Scientist: The target is a nucleotidyl transferase domain-containing protein from Spirochaetota.

Target sequence: MEIIILSGGLGTRLQKVVSSLPKPMAPVNGKPFLWYLLNYIGKFNISKIIFSIGYKSEIIRNFFGRAFNGIPLVYSVENEPLGTGGAIKKALARAEKESVLVQNGDTFFCIDYNRLFTCQQDSGLDAVIALKCMPEGSRYGAVLAGNSGLAEAFIEKGTAGSYINGGIYCLKKSALDAYGPEKFSIEKDYFPVQAENKKIGVSIFSGYFIDIGIPADYSRAQNEYQLLEQANL

Starting binder: MEKSLAEKAEEMLEELRPFISEDTYRLLKEQLERIKGDKEGIIVVLMYMMYASENPNVSEEEKRKMKKRFEEFLKEL

Modelled complex:
């Protein structure tokens, strides 16, 4: 399986080093958050990792180089901000497989990547989204899932027991070929519209979830780094 | 006689080694060897060392020593 890791961001000077790093490079117990993510992903049969990075954000390339634990690392460099959808569309040019996993680089979600991949293969849908069940309600938008295994709607605020977009997808390489805009959000512009056309599947997981894009979750990660290090299915 | 920025950063990492995991030590050591004299790369590694030194295995006295050492190093950059 091939995986695209979304790693966009901008750097400034030493004075605010953490705030100037791409979110995936934010430190957790002396290591970049991305190290924990790569360490978990590496437990699966991944043949190539494609980093989507901004042209001024060479820190990820300089830090990780050409391989991680024997898995080749390839870099898709944005010349300008493209949004998540534009970044994925560009990065798909580096993929060789007909379906590709996509991972938000600031989210750790302990799922079975094989199960997500198989779900997309068996359904033949353009994309399948890994959903996280939020028993206590969502700090973020919710995804309404039907009994058919399809994403039915995307709403701005969920309730207790709702599902959220877990930041992991499996896409057909061709899924974005006919999508005209070069700059777009896959979450806001693409998924809701394609879900109306019954082209977006869902797979629900209950594993450990943390989004260091949220300050409270970043603080929580500092106390939970052992869970990140020891993550297993 | 002046040690390189890379040599100073390696010394700081060795001082930190007893207090951090082997995975953290190896990652940061490999990074220092790879970046050589790249000043921005060294700053990034120093940042990770500072965060690593804040773990519960480090006494408050050791944290103060390391913080002073980091502050002195950063003035040279």
């Amino acid at each position: 399986m091939e995986i695209i890791i979304l790693s966009g961001g901008l750097g400034t000077r030493l004075q605010k080093v953490v705030s100037s790093l791409p979110k995936p490079m934010a430190p957790v117990n002396g290591k970049p958050f991305l190290w924990y993510l790569l360490n978990y992903i590496g437990k699966f049969n991944i043949s190539k990792i494609i980093f989507s990075i901004g042209y001024k954000s060479e820190i990820i390339r300089n830090f990780f180089g050409r391989a991680f634990n024997g898995i080749p690392l390839v870099y898709s460099v944005e010349n300008e901000p493209l949004g998540t959808g534009g970044a994925i569309k560009k990065a798909l040019a580096r993929a060789e497989k007909e379906s590709v996993l996509v991972q938000n680089g600031d989210t750790f979600f302990c799922i079975d990547y094989n199960r997500l991949f198989t779900c997309q293969q068996d359904s033949g849908l353009d994309a399948v989204i890994a959903l996280k069940c939020m028993p206590e309600g969502s700090r973020y938008g919710a995804v309404l899932a039907g009994n058919s295994g399809l994403a039915e709607a995307f709403i701005e605020k969920g309730t207790a027991g709702s599902y959220i977009n877990g930041g992991i997808y499996c896409l057909k390489k061709s899924a974005l070929d006919a999508y005209g805009p070069e700059k777009f959000s896959i979450e806001k512009d693409y998924f809701p519209v394609q879900a109306e056309n019954k082209k977006i599947g869902v797979s629900i997981f209950s594993g450990y979830f943390i989004d260091i894009g949220i300050p409270a979750d970043y603080s929580r990660a500092q106390n939970e780094y052992q869970l990140l290090e020891q993550a297993n299915l | 006689m002046e040690k390189s920025l890379a040599e100073k950063a390696e010394e700081m990492l060795e001082e930190l080694r007893p207090f951090i995991s082997e995975d953290t030590y190896r990652l940061l050591k490999e990074q220092l060897e790879r970046i050589k004299g790249d000043k921005e790369g060294i700053i990034v590694v120093l940042m990770y060392m500072m965060y690593a030194s804040e773990n519960p295995n480090v006494s408050e006295e050791e944290k103060r020593k390391m913080k002073k050492r980091f502050e002195e190093f950063l003035k040279e950059l």

Colleague: All structures and binding effects here are computed, and none has been tested experimentally.

Scientist: What do Q31->I and Y48->L do to the starting binder?

Colleague: They bring a large predicted loss, with no reliable placement on the target. In the parent, Q31 on helix 2 rests against target F63. Y48 on helix 3 hydrogen-bonds to target M25's backbone and packs against P27, G30, K31, P32 and F63. Either mutation could be responsible.

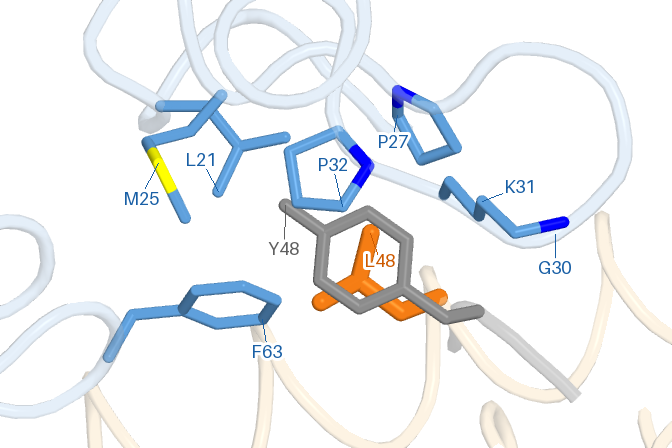
Y48->L near target M25, P27 and F63, with the old side chain gray, the new one orange and target residues blue. These views use one predicted model apiece and draw its polar contacts as dashes; the description keeps to bonds found in a majority of the models.

Scientist: How about S21->E with Y51->S?

Colleague: Predicted affinity rises sharply, and this becomes the parent. The binder's loop residue 21, which only grazed target K31, now forms a salt bridge with it, as does binder D23. On helix 3, S51 keeps the contact with target P27 and hydrogen-bonds to the backbone of N29 and G30. A small side chain may let the helix approach that loop, though the two mutations share the credit.

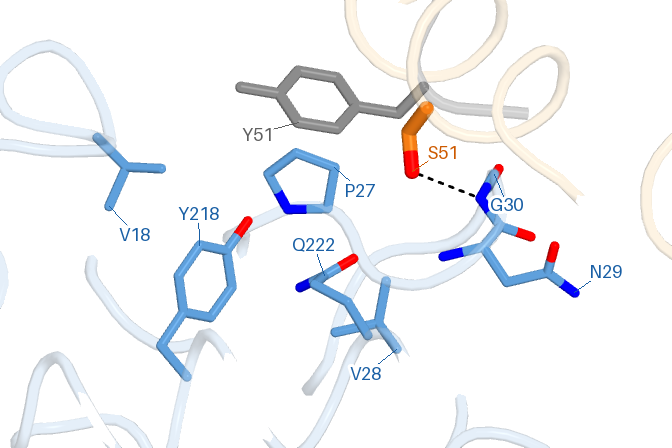
Y51->S beside target P27, N29 and G30.

Scientist: And L27->Y, I35->F and Y48->L on that parent?

Colleague: The mutant scores about level, so the parent stays. On helix 2, Y27 adds target P32 to its contacts and F35 reaches target N62 and F63. L48 keeps the tyrosine's packing partners but loses the bond to target M25. Binder E21 also loses its salt bridge, so gains and losses may cancel.

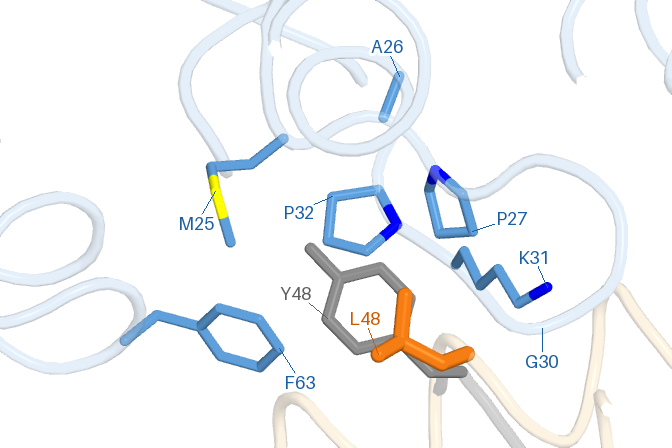
Y48->L among target M25, P27, P32 and F63.

Scientist: What about L28->A, R34->E and Y48->F?

Colleague: They are predicted to impair binding severely, and no dependable pose emerges. Binder L28 hardly met the target, but R34 hydrogen-bonded to the backbone of target N62 and F63. Glutamate cannot donate such bonds, and phenylalanine lacks the hydroxyl for target M25, so both are plausible causes.

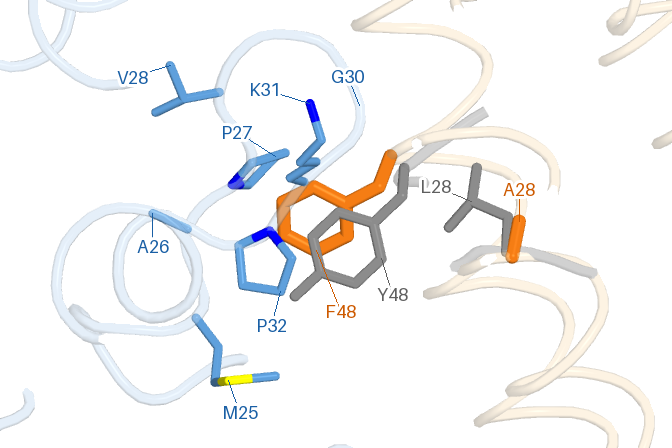
Y48->F and L28->A near target M25, P27 and G30, with the mutant overlaid on the parent's pose.

Scientist: Suppose helix 2 takes T24->D, L28->M and Q31->F?

Colleague: That scores below the parent. Binder M28 packs against target G30, and F31 against target I59, N62 and F63, giving up glutamine's backbone hydrogen bond. D24 forms a salt bridge with target K31, but binder E21 and D23 lose theirs. The acids may be competing for one lysine.

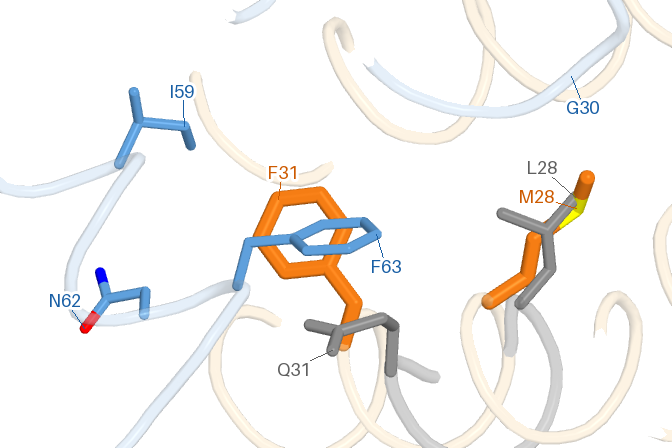
Q31->F and L28->M beside target G30, I59, N62 and F63.

Scientist: What happens with D23->A, T24->Q, R34->L and M47->L?

Colleague: Predicted affinity falls steeply. Binder A23 and L34 lose steady contact, and both salt bridges to target K31 disappear. Q24 bonds to target N29's backbone, while residue 47 on helix 3 moves from target L21 and P27 to L14 and V18. The lost polar contacts probably outweigh these additions.

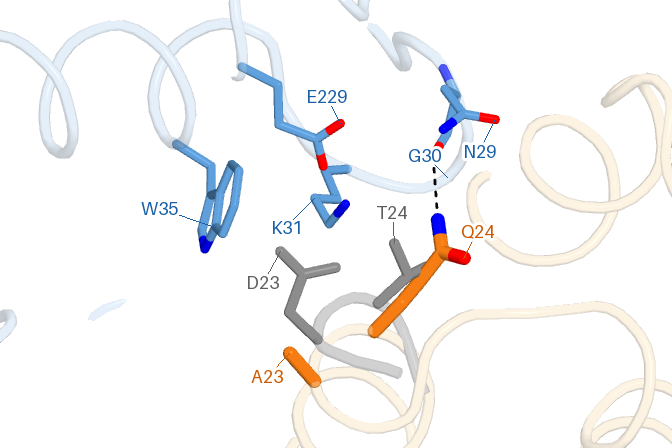
T24->Q and D23->A near target N29, K31, W35 and E229.

Scientist: And M47->K with Y48->L?

Colleague: The pair is computed to be strongly unfavorable, and the binder sits differently. Methionine lay against target L21 and P27, whereas lysine finds no lasting partner. Binder L48 touches only those two target residues. Changing both neighbors may loosen helix 3's hold.

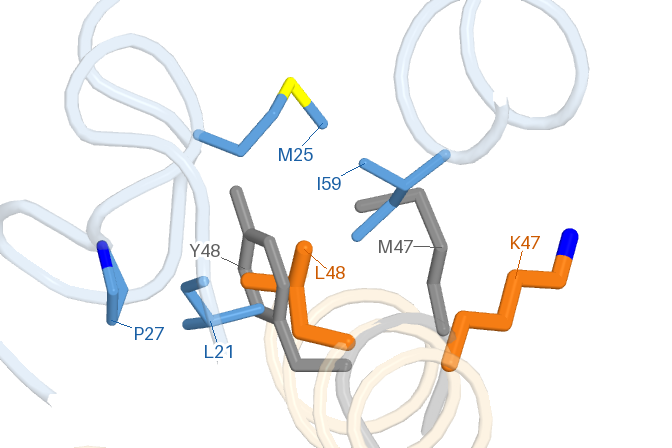
Y48->L and M47->K near target L21, M25 and P27, with the parent overlaid on the new pose.

Scientist: How do D23->S, Q31->E and Y48->R fare?

Colleague: They score far below the parent, without a trustworthy pose. Serine cannot keep the salt bridge to target K31, and the other two mutations put charges where the parent meets target F63 and the prolines. Burying those charges would likely be costly.

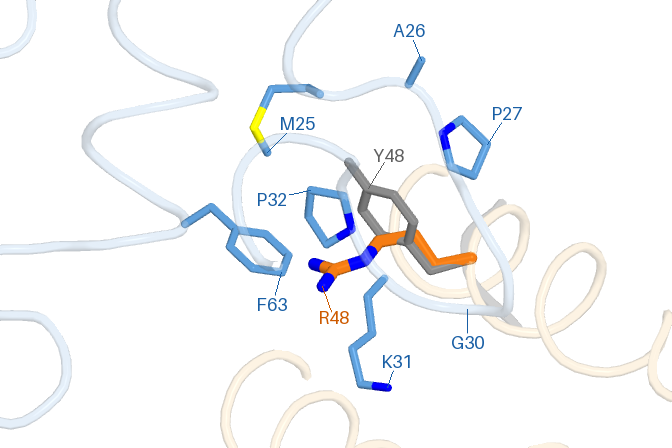
Y48->R near target P27, P32 and F63, with the mutant overlaid on the parent's pose.

Scientist: What about just L27->Y and I35->F?

Colleague: Predicted affinity is essentially unchanged. The rings again reach target P32, N62 and F63, while binder E21 trades its salt bridge for a hydrogen bond to target Y225. The earlier mutant that also had Y48->L scored similarly, so leucine seems tolerated in this setting.

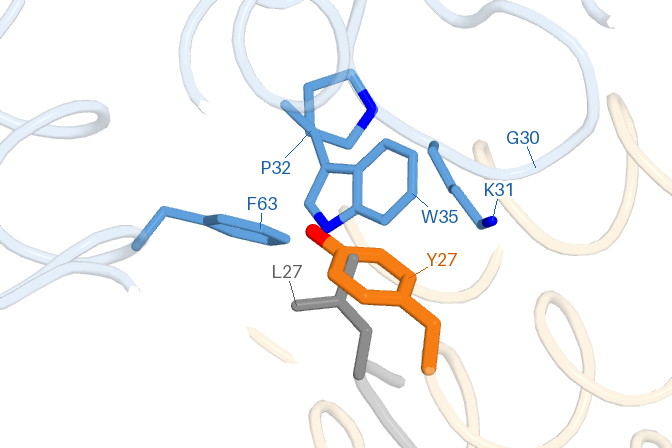
L27->Y against target K31, P32, W35 and F63.

Scientist: And D23->H, Q31->W and S51->M?

Colleague: A large predicted loss follows. Binder H23 touches target W35 and bonds to E229 but gives up the salt bridge. W31 spreads over target M25, I59 and F63, while binder Y48 loses F63. M51 cannot make serine's bonds to the target loop. Extra bulk apparently fails to replace these polar contacts.

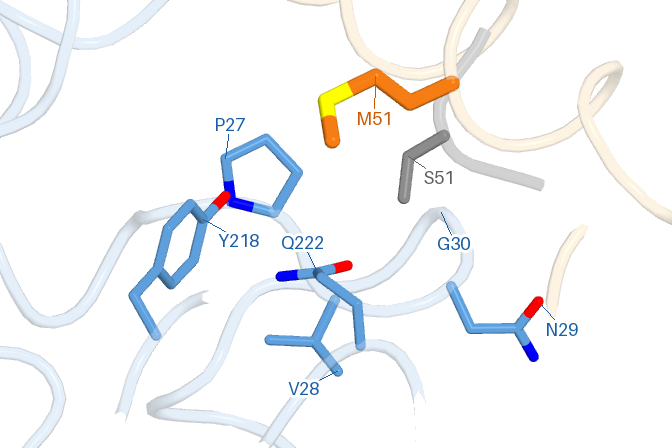
S51->M beside target P27, N29 and G30.

Scientist: What if L27->Y is paired with Y48->L?

Colleague: The pair is computed to be roughly neutral. Binder Y27 adds target P32, and L48 covers the tyrosine's patch without bonding to target M25. That bond looks dispensable here. Including I35->F earlier made no clear difference either.

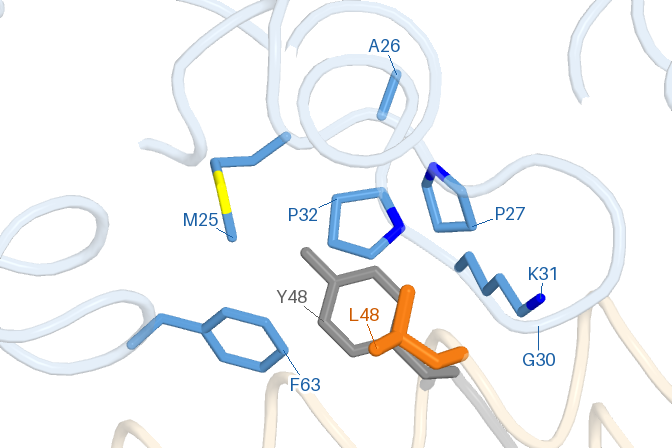
Y48->L against target P27, G30, P32 and F63.

Scientist: How about E21->R, L27->Q and Y48->H?

Colleague: Predicted affinity drops a long way, and the binder's placement is uncertain. Arginine could repel target K31, which glutamate attracted. The other two mutations make the surface facing target P32, W35 and F63 more polar, which probably suits it poorly.

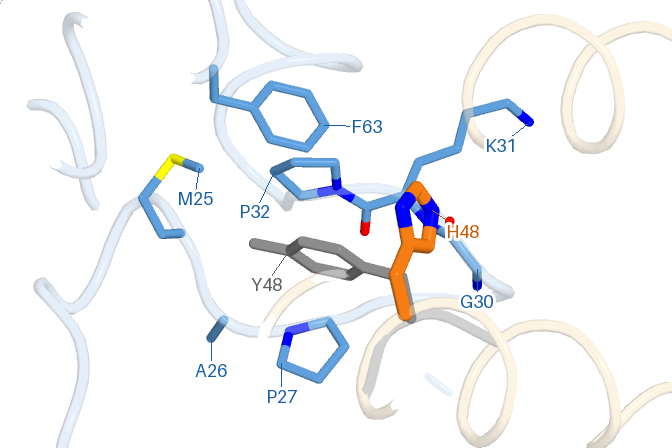
Y48->H near target M25, P32 and F63, with the mutant overlaid on the parent's pose.

Scientist: What comes of Q31->K, I35->F, G41->L and M66->F?

Colleague: A predicted gain, and all four carry forward. Binder K31 preserves glutamine's packing and backbone hydrogen bond at target F63. Positions 35 and 41 had no steady contact, but F35 now meets target N62 and F63, and L41 on helix 3 meets N62. Wider coverage of that target helix may help. Position 66 on binder helix 4 stays off the target, so contacts reveal no role for it.

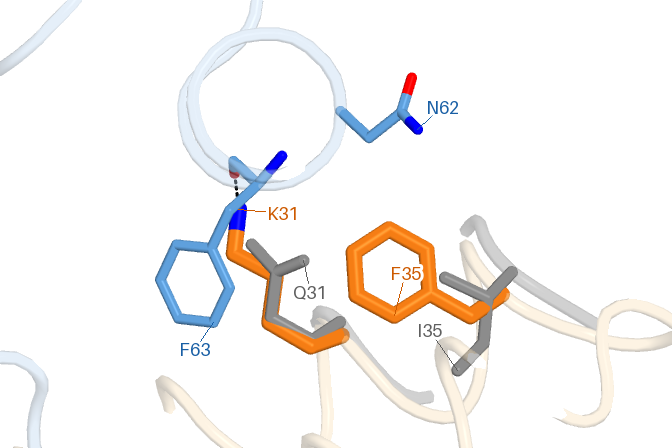
Q31->K and I35->F beside target N62 and F63.

Scientist: Then K31->I and N55->D in the binder?

Colleague: That mutant scores well below the new parent. Loop residue D55 gains a hydrogen bond to target Y225. I31 still touches target F63 but cannot bond to its backbone, and binder L27 and F35 lose packing. The branched side chain may disturb how helix 2 sits, though its effect isn't isolated.

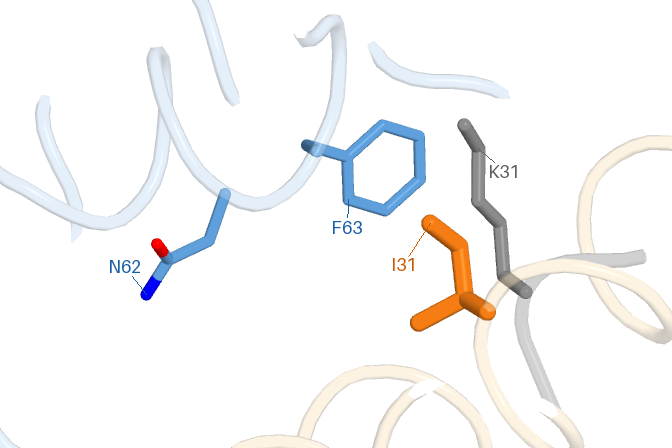
Binder K31->I beside target N62 and F63.

Scientist: And T24->V, L27->Y and M47->K?

Colleague: Together they are predicted to improve binding, making this the parent. Binder V24 loses threonine's bond to target K31, and Y27 trades target F63 for P32. K47 retains contact with target L21 while hydrogen-bonding to S20 and the backbone of S19. This lysine found no partner alongside Y48->L, so its value probably depends on its neighbors.

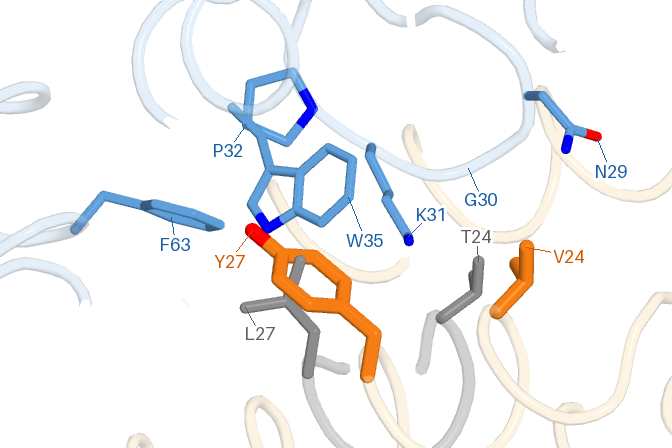
L27->Y and T24->V near target K31, P32 and W35.

Scientist: What do F35->L, L41->R and Y48->F do?

Colleague: They are computed to be unfavorable, and the pose shifts. Binder L35 no longer reaches target F63. R41 bonds to target N62 but abandons I59 and F63, and F48 loses target M25 and G30. Thinner hydrophobic coverage may explain the loss.

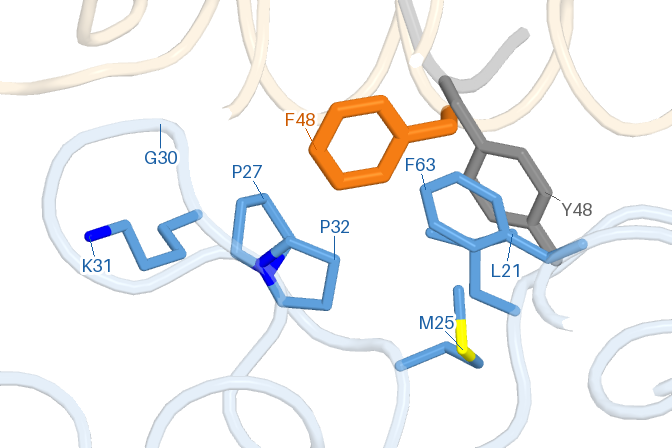
Y48->F near target M25, P27 and F63, with the parent overlaid on the new pose.

Scientist: Which design is best overall?

Colleague: The parent that gained V24, Y27 and K47. It scores far above the start, with a confidently modeled interface.

Final binder: MEKSLAEKAEEMLEELRPFIEEDVYRYLKEKLERFKGDKELIIVVLKYMMSASENPNVSEEEKRKFKKRFEEFLKEL

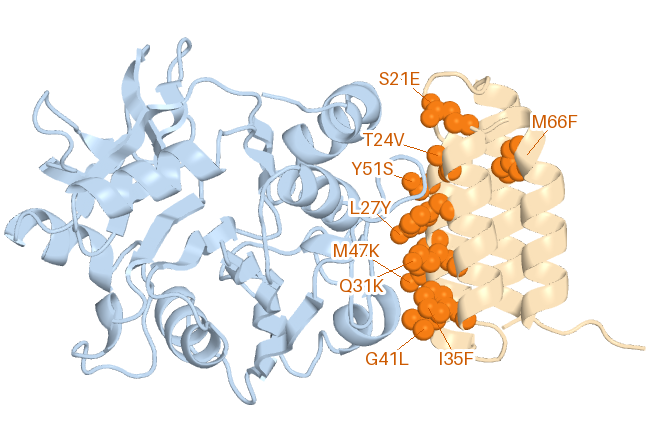
The final complex, with the target pale blue, the binder pale orange and side chains that differ from the start as orange spheres.

Scientist: So what does this target want from a binder?

Colleague: The predictions favor hydrophobic packing bordered by polar contacts, though mostly from mutations made in groups. Binder Y48 is central, covering target P27, P32 and F63, and leucine is tolerated there only in some settings. Binder Y27 lies against target P32 and W35, while F35, L41 and V44 cover the region around target I59 and F63.

At the edges, they favor acids at binder 21 and 23 near target K31 and Y225, a small hydrogen-bonding residue at 51, and lysines at 31 and 47, whose long chains can pack. They argue against removing D23, crowding in another acid at 24, placing isoleucine or aromatics at 31, or putting arginine or histidine at 48.